Researcher: Which surface does this antibody Fv cover on its target, the cobalamin biosynthesis protein CbiX from Comamonadaceae?

Target sequence: MNPSFDSGTGVVLFAHGSRDPLWRLPIDAVAERMKATYPELPVAVAFLELTQPDLPSTIEQMMKQGLSHVRIVPMFLGVGRHAREDLPEIVHGLSEAYPQMRFELLPAMGEHPAMTSLMARIAAGHENPAIDI

Starting design: VH: QVQLVQSGAEVKKPGASVKVSCKASGYTFLVYKMEWVRQAPRQGLEWMGEIKQHNGKTRLNQKFKDRVTMTRDTSTSTVYMELSSLRSEDTAVYYCARSFYLIAMDYWGQGTLVTVSS VL: DIVMTQTPLSLSVTPGQPASISCRSSQSLLEDDGHIFLYWYLHKPGQPPQLLIYEASNRASGVPDRFSGSGSGTDFTLKISRVEAEDVGVYYCMQGFEYPLTFGGGTKVEIK

Predicted complex (target, then binder):
């Protein structure tokens, strides 16, 4: 059940921030579920704006924990032209700033076929789609 | 704390060049872009171009393309803008400002006055 | 180039009264993913410009809640619910949708 990762791999859930302290709760819930399901896989939440911590400071903390690989997961429904151009550049900048770290930028979460299927089931009225699957 | 500290005011003659520096601190330099914006007397803000700090690639306003050069020095976290063939209408305050994806120009340097007079 | 048109050119406002500034773009600033590349800046006397609003409606860090932005597509509004003395300056909209980045002509806000 656990995915196979190299030792020293961690995950960053990268999201928009907000002045509303409740905004982060859905992102935190994903992180807590990951900690429960994948206890050997470090996970952190980082925010683009308005909410601490930001992405670079999160990377620095992961380095202090001894991590050398980071999977960056954009917690977005989709990406437009600006995101397709800018997010890879940000990750390249991280690689230059932290050359002992390896970074992997994943596609936006909402573009994953499994997420599309789950969102469709919820929208169609499946109140507990994880159980129905 | 994020700071962008620019070089001091300059007085230049027409036809000369000016090179303005912008030293960044308090954030991870290489993950950001730097914009250059100017304001001539009694005029609005005008975007001159941007530089990606990690690879030095630029996107320049075509109005200035033949006269402007932007560079960076990653060892000192410093960005430079050089404007050549100066004219009196280039008299302006020149600002650097950083950008990060959807967050455009959230921190600005203090500005550098460049005066072009004969 | 995207042309940004601001109105009015200036406002004289009694302290505590609302103010409203309009910005119109020559083309839509709405990205296919829903992001809006419209920004508001305040240029106070003696200071560099400061970011007030990003993505048309989101207040930047440290910006008071009396500032609000709205709009989508080509028509945008910045509102100040109660103008205070420290709000004096020139307000600019800017589009980040296409290069070159372009600013509106500015709106000067003064206290009367």
């Amino acid at each position: 059940m656990n995915p196979s990762f190299d030792s020293g791999t961690g995950v960053v859930l990268f999201a928009h921030g907000s002045r509303d302290p409740l905004w982060r709760l859905p992102i935190d819930a994903v992180a807590e579920r990951m900690k429960a399901t994948y206890p050997e896989l470090p996970v952190a939440v980082a925010f683009l704006e308005l909410t601490q911590p930001d992405l670079p400071s999160t990377i620095e903390q992961m380095m202090k924990q001894g991590l050398s690989h980071v999977r960056i997961v954009p917690m977005f429904l989709g990406v437009g032209r600006h995101a397709r151009e800018d997010l890879p550049e940000i990750v390249h900048g991280l690689s230059e700033a932290y050359p002992q770290m390896r970074f992997e930028l994943l596609p936006a979460m909402g573009e994953h076929p499994a997420m599309t299927s789950l969102m469709a089931r919820i929208a169609a009225g499946h109140e507990n789609p994880a159980i129905d699957i | 704390q994020v700071q962008l500290v620019q070089s001091g005011a300059e007085v230049k003659k027409p036809g000369a060049s000016v090179k303005v520096s912008c030293k960044a601190s308090g954030y991870t330099f290489l993950v950001y872009k730097m914009e250059w914006v100017r304001q001539a007397p009694r005029q609005g803000l005008e975007w001159m171009g941007e530089i990606k700090q990690h690879n030095g690639k630029t996107r320049l306003n075509q109005k200035f393309k033949d006269r402007v050069t932007m560079t960076r020095d990653t060892s000192t976290s410093t960005v430079y803008m050089e404007l050549s063939s100066l004219r009196s209408e280039d008299t302006a305050v020149y600002y650097c400002a950083r950008s990060f994806y959807l967050i455009a120009m959230d921190y600005w340097g203090q500005g550098t006055l460049v005066t072009v007079s004969s | 180039d995207i042309v940004m048109t601001q109105t009015p050119l200036s406002l004289s406002v009694t302290p505590g009264q609302p103010a409203s500034i309009s910005c119109r773009s020559s083309q839509s600033l709405l990205e296919d993913d829903g992001h809006i590349f419209l920004y508001w800046y305040l240029h106070k006397p003696g200071q560099p410009p400061q970011l007030l609003i990003y993505e048309a409606s989101n207040r930047a860090s440290g910006v008071p809640d009396r500032f609000s932005g709205s709009g989508s597509g080509t028509d945008f509004t910045l509102k100040i619910s109660r103008v205070e003395a420290e709000d004096v300056g020139v307000y600019y909209c800017m589009q980040g949708f296409e290069y070159p980045l372009t600013f509106g002509g500015g709106t000067k806000v003064e206290i009367k």

Modeller: The heavy chain (HC) lies mainly against the target's helical stretch from His82 to Ala97. The light chain (LC) covers Arg81, His82 and loops around Arg19, Glu49 and Gly80. Structures and outcomes are computed rather than measured, with each effect resting on a structure prediction model's interface score. Numbering is sequential along each chain, and residues without HC or LC belong to the target.

Researcher: What does LC glutamate 31 to isoleucine do?

Modeller: This CDR-L1 glutamate rests against Gly80 and Arg81, hydrogen bonding to His82 and the Arg81 backbone. With isoleucine, predicted binding is weaker, so the start remains the working design. No reliable pose emerges, but a hydrocarbon side chain cannot form hydrogen bonds, which may explain the loss.

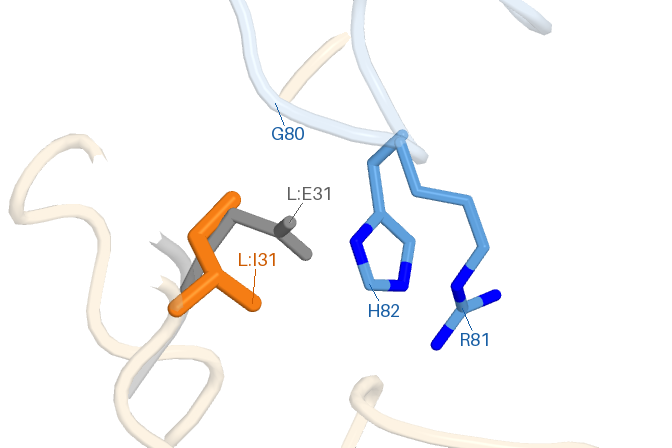
LC glutamate 31 to isoleucine, overlaid on the earlier pose, with the old side chain gray, the new one orange and target Gly80, Arg81 and His82 blue. Each close-up shows one of several predicted models, with close polar atoms joined by dashes; the text follows the consensus of the predictions, so the two can differ.

Researcher: What about HC threonine 28 to valine together with HC leucine 30 to proline?

Modeller: In CDR-H1, the threonine touches Pro56 and hydrogen bonds to Tyr98, while the leucine lies on Gly93, Glu96 and Ala97. The pair is favored by the calculation, and both mutations enter the working design. Proline keeps the leucine's partners, valine retains only Pro56, and LC Glu98 loses its salt bridge to Arg81. These contacts do not explain the gain.

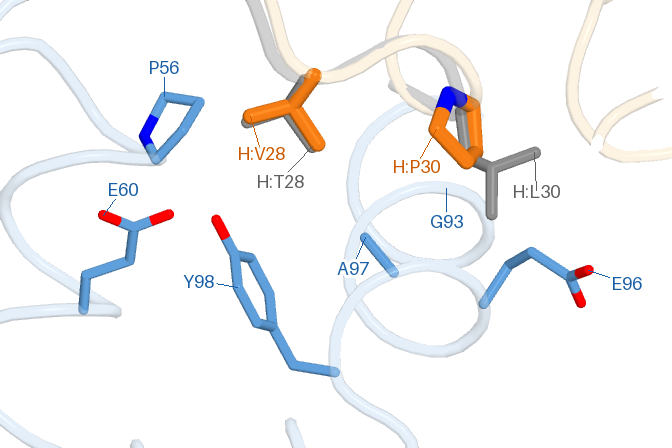
HC threonine 28 to valine and HC leucine 30 to proline, with target Pro56, Gly93, Glu96, Ala97 and Tyr98.

Researcher: And LC glutamate 31 to aspartate with LC serine 61 to glutamate?

Modeller: LC Glu31 bonds to Arg81 and His82, while the serine, in CDR-L2, only grazes Arg19 and Leu50. Predicted binding is much weaker, and neither mutation stays. Aspartate still hydrogen bonds to both partners, LC Glu61 remains peripheral and the LC Glu98 salt bridge returns, but LC Tyr54 loses its hydrogen bond to Glu49. Either the shorter acid or the added charge could be responsible.

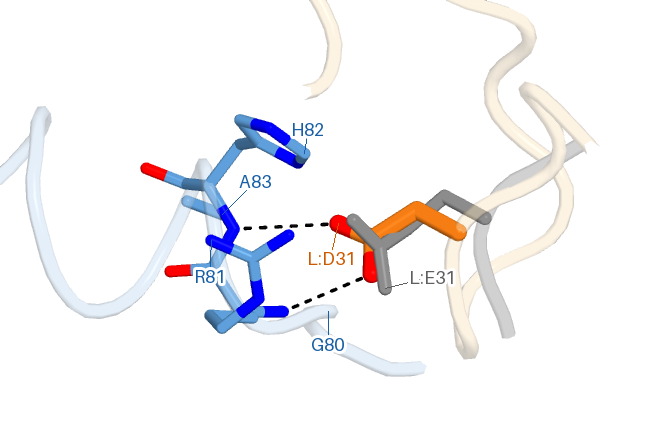
LC glutamate 31 to aspartate, with target Gly80, Arg81, His82 and Ala83.

Researcher: How does HC proline 30 to phenylalanine fare?

Modeller: The proline sits against the helix at Gly93, Glu96 and Ala97. This step is predicted to be severely damaging, so proline stays. The variant cannot be placed with confidence; perhaps an aromatic ring is too bulky so near the helix.

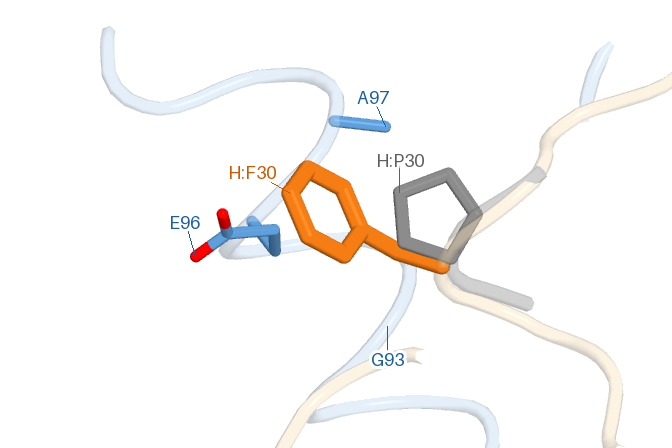
HC proline 30 to phenylalanine, overlaid on the earlier pose beside target Gly93, Glu96 and Ala97.

Researcher: What happens with LC serine 61 to lysine?

Modeller: The serine hardly reaches Arg19 and Leu50. Predicted binding is essentially unchanged, and serine is retained. Lysine makes equally little contact, suggesting that this edge position has room for a long side chain but little use for it.

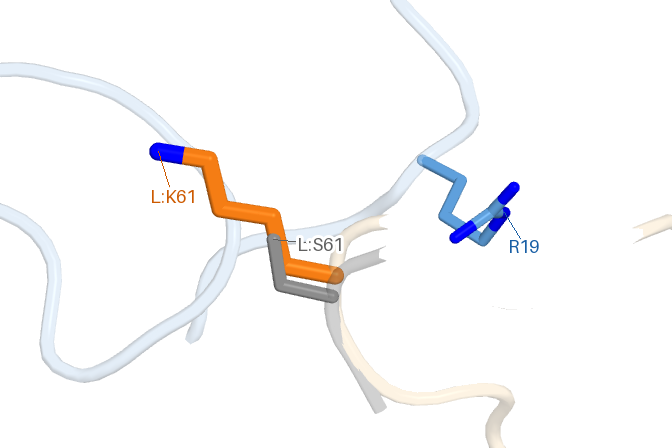
LC serine 61 to lysine, with target Arg19.

Researcher: And HC phenylalanine 100 to leucine?

Modeller: This CDR-H3 ring contacts the hydrophobic pair Leu48 and Ile90. The mutation is predicted to boost binding and is carried forward. Leucine keeps the Ile90 contact, and LC Tyr54 now settles against Leu50. A smaller nonpolar side chain may let the neighboring loops sit more comfortably.

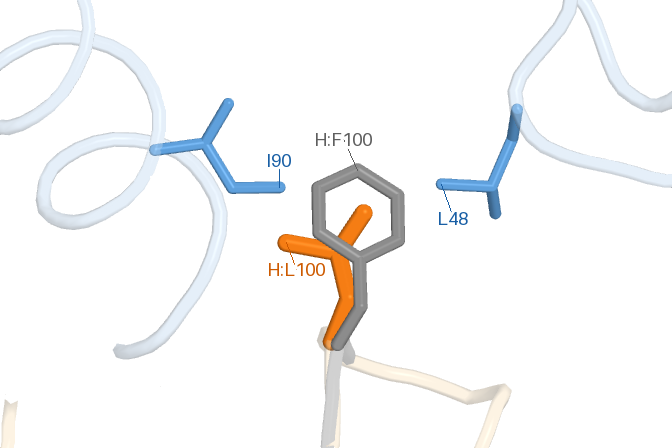
HC phenylalanine 100 to leucine, with target Leu48 and Ile90.

Researcher: What does LC alanine 60 to tryptophan do?

Modeller: The alanine, in CDR-L2, makes only a backbone hydrogen bond to Arg19. Tryptophan is superior by the score and joins the working design. It preserves that bond and lays its ring against Glu49 and Leu50, while LC Asp65 gains a salt bridge to Arg19. The large ring probably covers surface that alanine cannot reach.

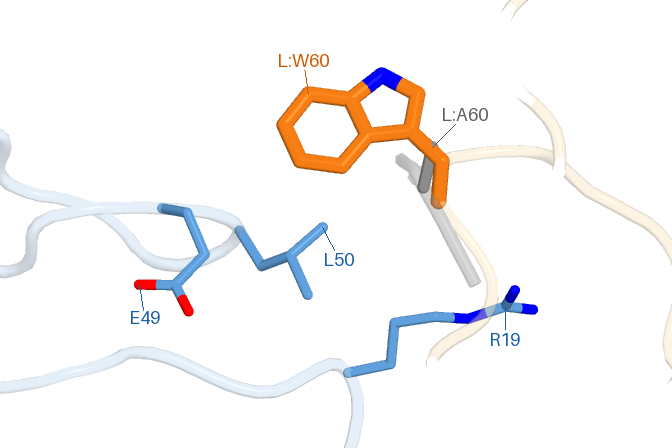
LC alanine 60 to tryptophan, with target Arg19, Glu49 and Leu50.

Researcher: What about HC valine 28 to threonine?

Modeller: Valine touches Pro56. The reversal is predicted to be tolerated, with no clear gain, so valine stays. Threonine contacts Tyr98 as well as Pro56, but the two similarly shaped side chains seem to serve equally well.

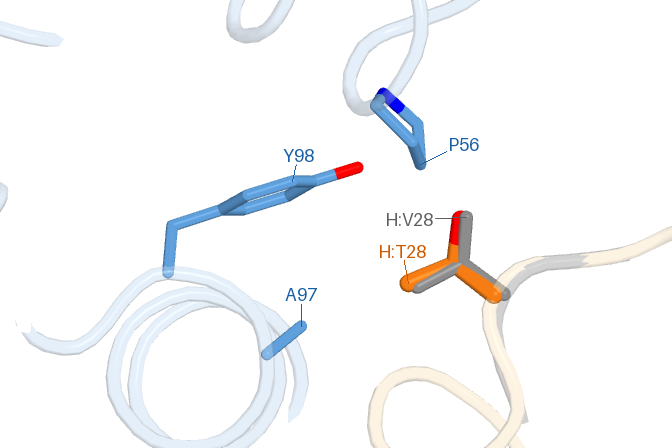
HC valine 28 to threonine, with target Pro56, Ala97 and Tyr98.

Researcher: And HC valine 28 to threonine combined with LC aspartate 32 to serine?

Modeller: The valine rests on Pro56, and the CDR-L1 aspartate has no consistent target partner. The pair is about level by the score and is not adopted. Threonine again adds Tyr98, while serine merely brushes Gly80, probably too lightly to matter.

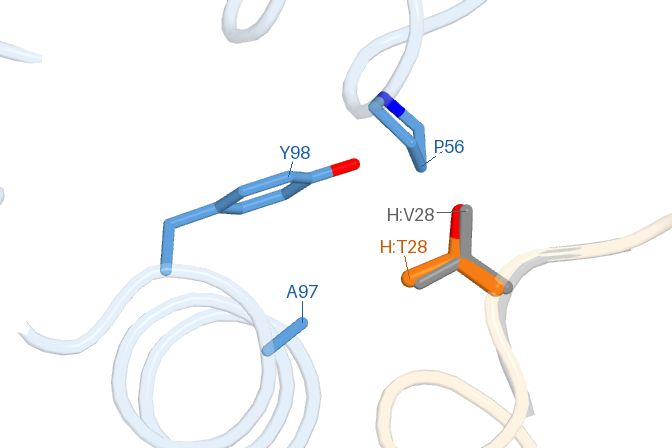
HC valine 28 to threonine in the paired variant, with target Pro56, Ala97 and Tyr98.

Researcher: How does HC proline 30 to leucine compare?

Modeller: Proline covers Gly93, Glu96 and Ala97. Predicted binding holds steady, and proline remains. Leucine meets the same residues. Since either CDR-H1 mutation can now be undone alone at little cost, neither can claim their earlier joint gain.

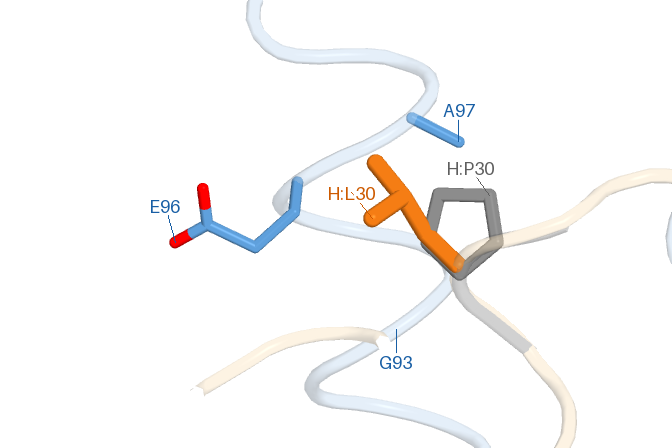
HC proline 30 to leucine, with target Gly93, Glu96 and Ala97.

Researcher: What happens with HC tyrosine 101 to glutamate?

Modeller: This CDR-H3 tyrosine nestles among Leu48, His82, Ala83, Asp86 and Leu87. Glutamate is strongly disfavored by the calculation, so tyrosine is kept. There is no dependable pose, but removing the ring and bringing a negative charge near the leucines and Asp86 are both plausible costs.

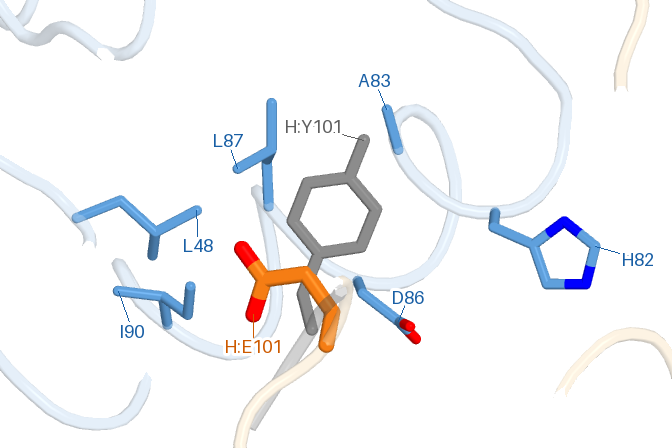
HC tyrosine 101 to glutamate, overlaid on the earlier pose among target Leu48, His82, Ala83, Asp86 and Leu87.

Researcher: And LC tryptophan 60 to proline?

Modeller: Tryptophan lies on Glu49 and Leu50 and has the backbone bond to Arg19. Proline is predicted to diminish binding and is set aside. It only skims Leu50. LC Arg59 gains a backbone bond to Arg19, but LC Val63 loses one, and the LC Tyr54 bond to Glu49 disappears. Lost ring packing and a more constrained backbone may both contribute.

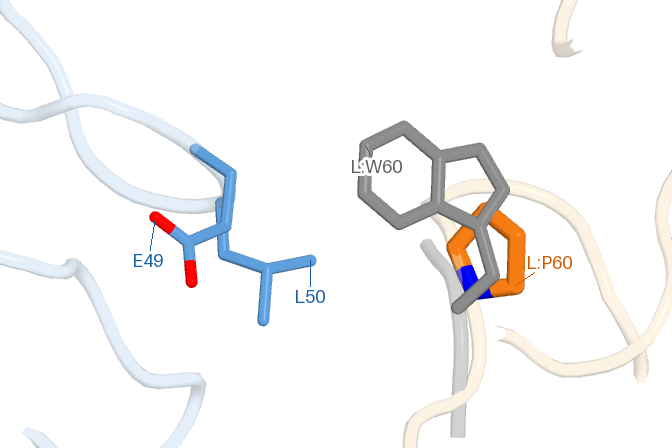
LC tryptophan 60 to proline, with target Glu49 and Leu50.

Researcher: What does LC glutamate 31 to glutamine do?

Modeller: The glutamate lies against Gly80, bonding to His82 and the Arg81 backbone. Glutamine is far inferior by the score, so glutamate stays. The amide bonds to the backbones of Arg81 and His82 but loses the hydrogen bond to the histidine side chain. HC Tyr101, LC Trp60 and LC Asp65 also lose contacts. Because the two side chains are similar in size, the negative charge probably matters.

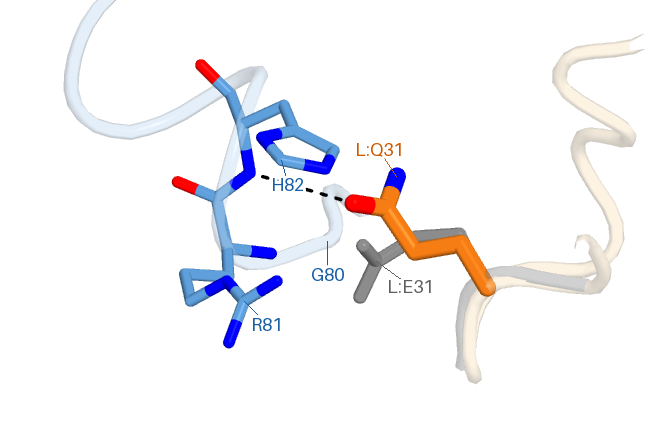
LC glutamate 31 to glutamine, with target Gly80, Arg81 and His82.

Researcher: What about HC proline 30 to alanine?

Modeller: Proline contacts Gly93, Glu96 and Ala97. Alanine is predicted to be roughly neutral, leaving the working design unchanged. It keeps Gly93 and Glu96, so the Ala97 contact appears dispensable.

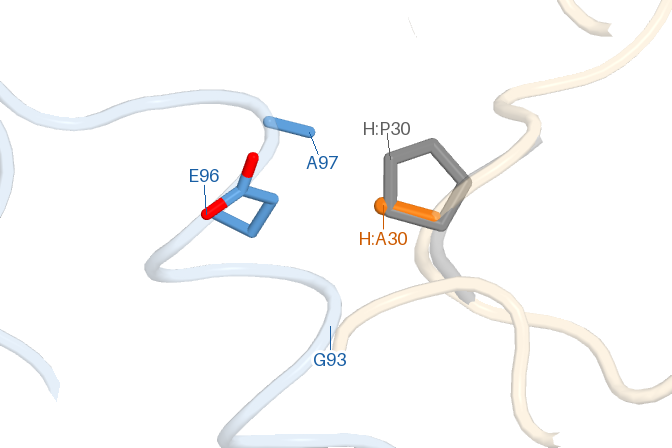
HC proline 30 to alanine, with target Gly93, Glu96 and Ala97.

Researcher: And HC leucine 100 to phenylalanine?

Modeller: In the working design, the leucine now touches both Leu48 and Ile90. Restoring phenylalanine makes predicted binding weaker, so leucine stays. The ring reaches the same pair, but LC Trp60 loses contact with Glu49, again suggesting that bulk here affects how the light chain sits.

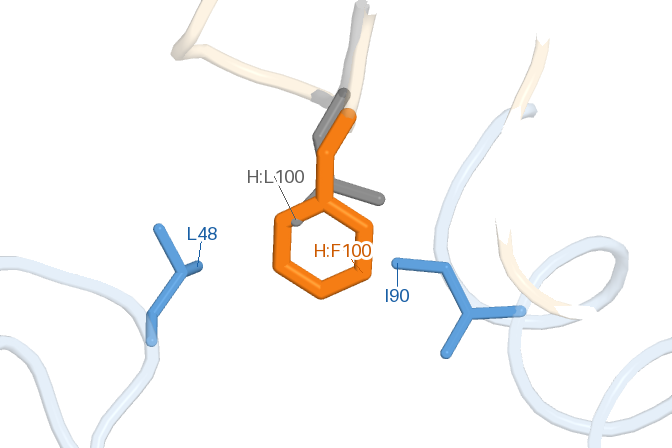
HC leucine 100 to phenylalanine, with target Leu48 and Ile90.

Researcher: Which design ranks highest overall?

Modeller: The one carrying HC Val28, HC Pro30, HC Leu100 and LC Trp60. Its predicted binding is much stronger than the start's, and its interface is modelled with confidence.

Final design: VH: QVQLVQSGAEVKKPGASVKVSCKASGYVFPVYKMEWVRQAPRQGLEWMGEIKQHNGKTRLNQKFKDRVTMTRDTSTSTVYMELSSLRSEDTAVYYCARSLYLIAMDYWGQGTLVTVSS VL: DIVMTQTPLSLSVTPGQPASISCRSSQSLLEDDGHIFLYWYLHKPGQPPQLLIYEASNRWSGVPDRFSGSGSGTDFTLKISRVEAEDVGVYYCMQGFEYPLTFGGGTKVEIK

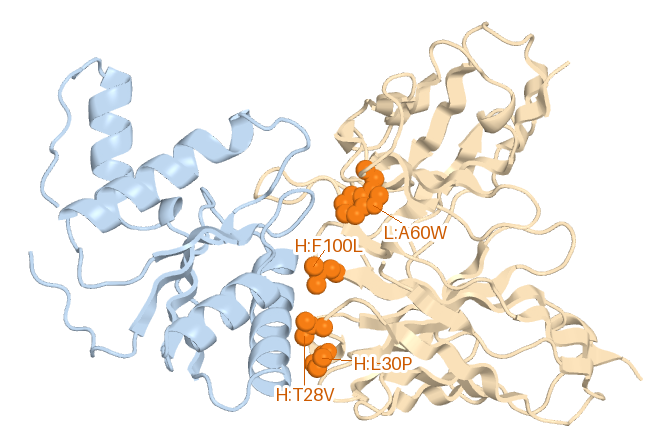
The final complex, with the target pale blue, the binder pale orange and side chains that differ from the start as orange spheres.

Researcher: What does this target want from a binder?

Modeller: The predictions favor tyrosine at HC 101, between Leu48 and the helix, and glutamate at LC 31, beside Arg81 and His82. They prefer leucine to phenylalanine at HC 100, and a broad tryptophan ring at LC 60 over Glu49 and Leu50. The edges are more permissive: HC 28 accepts valine or threonine, HC 30 proline, leucine or alanine, and LC 61 serine or lysine.

They disfavor glutamate at HC 101, phenylalanine at HC 30, proline at LC 60, and uncharged isoleucine or glutamine at LC 31. Aspartate at LC 31 is also suspect, though it appears only alongside another mutation.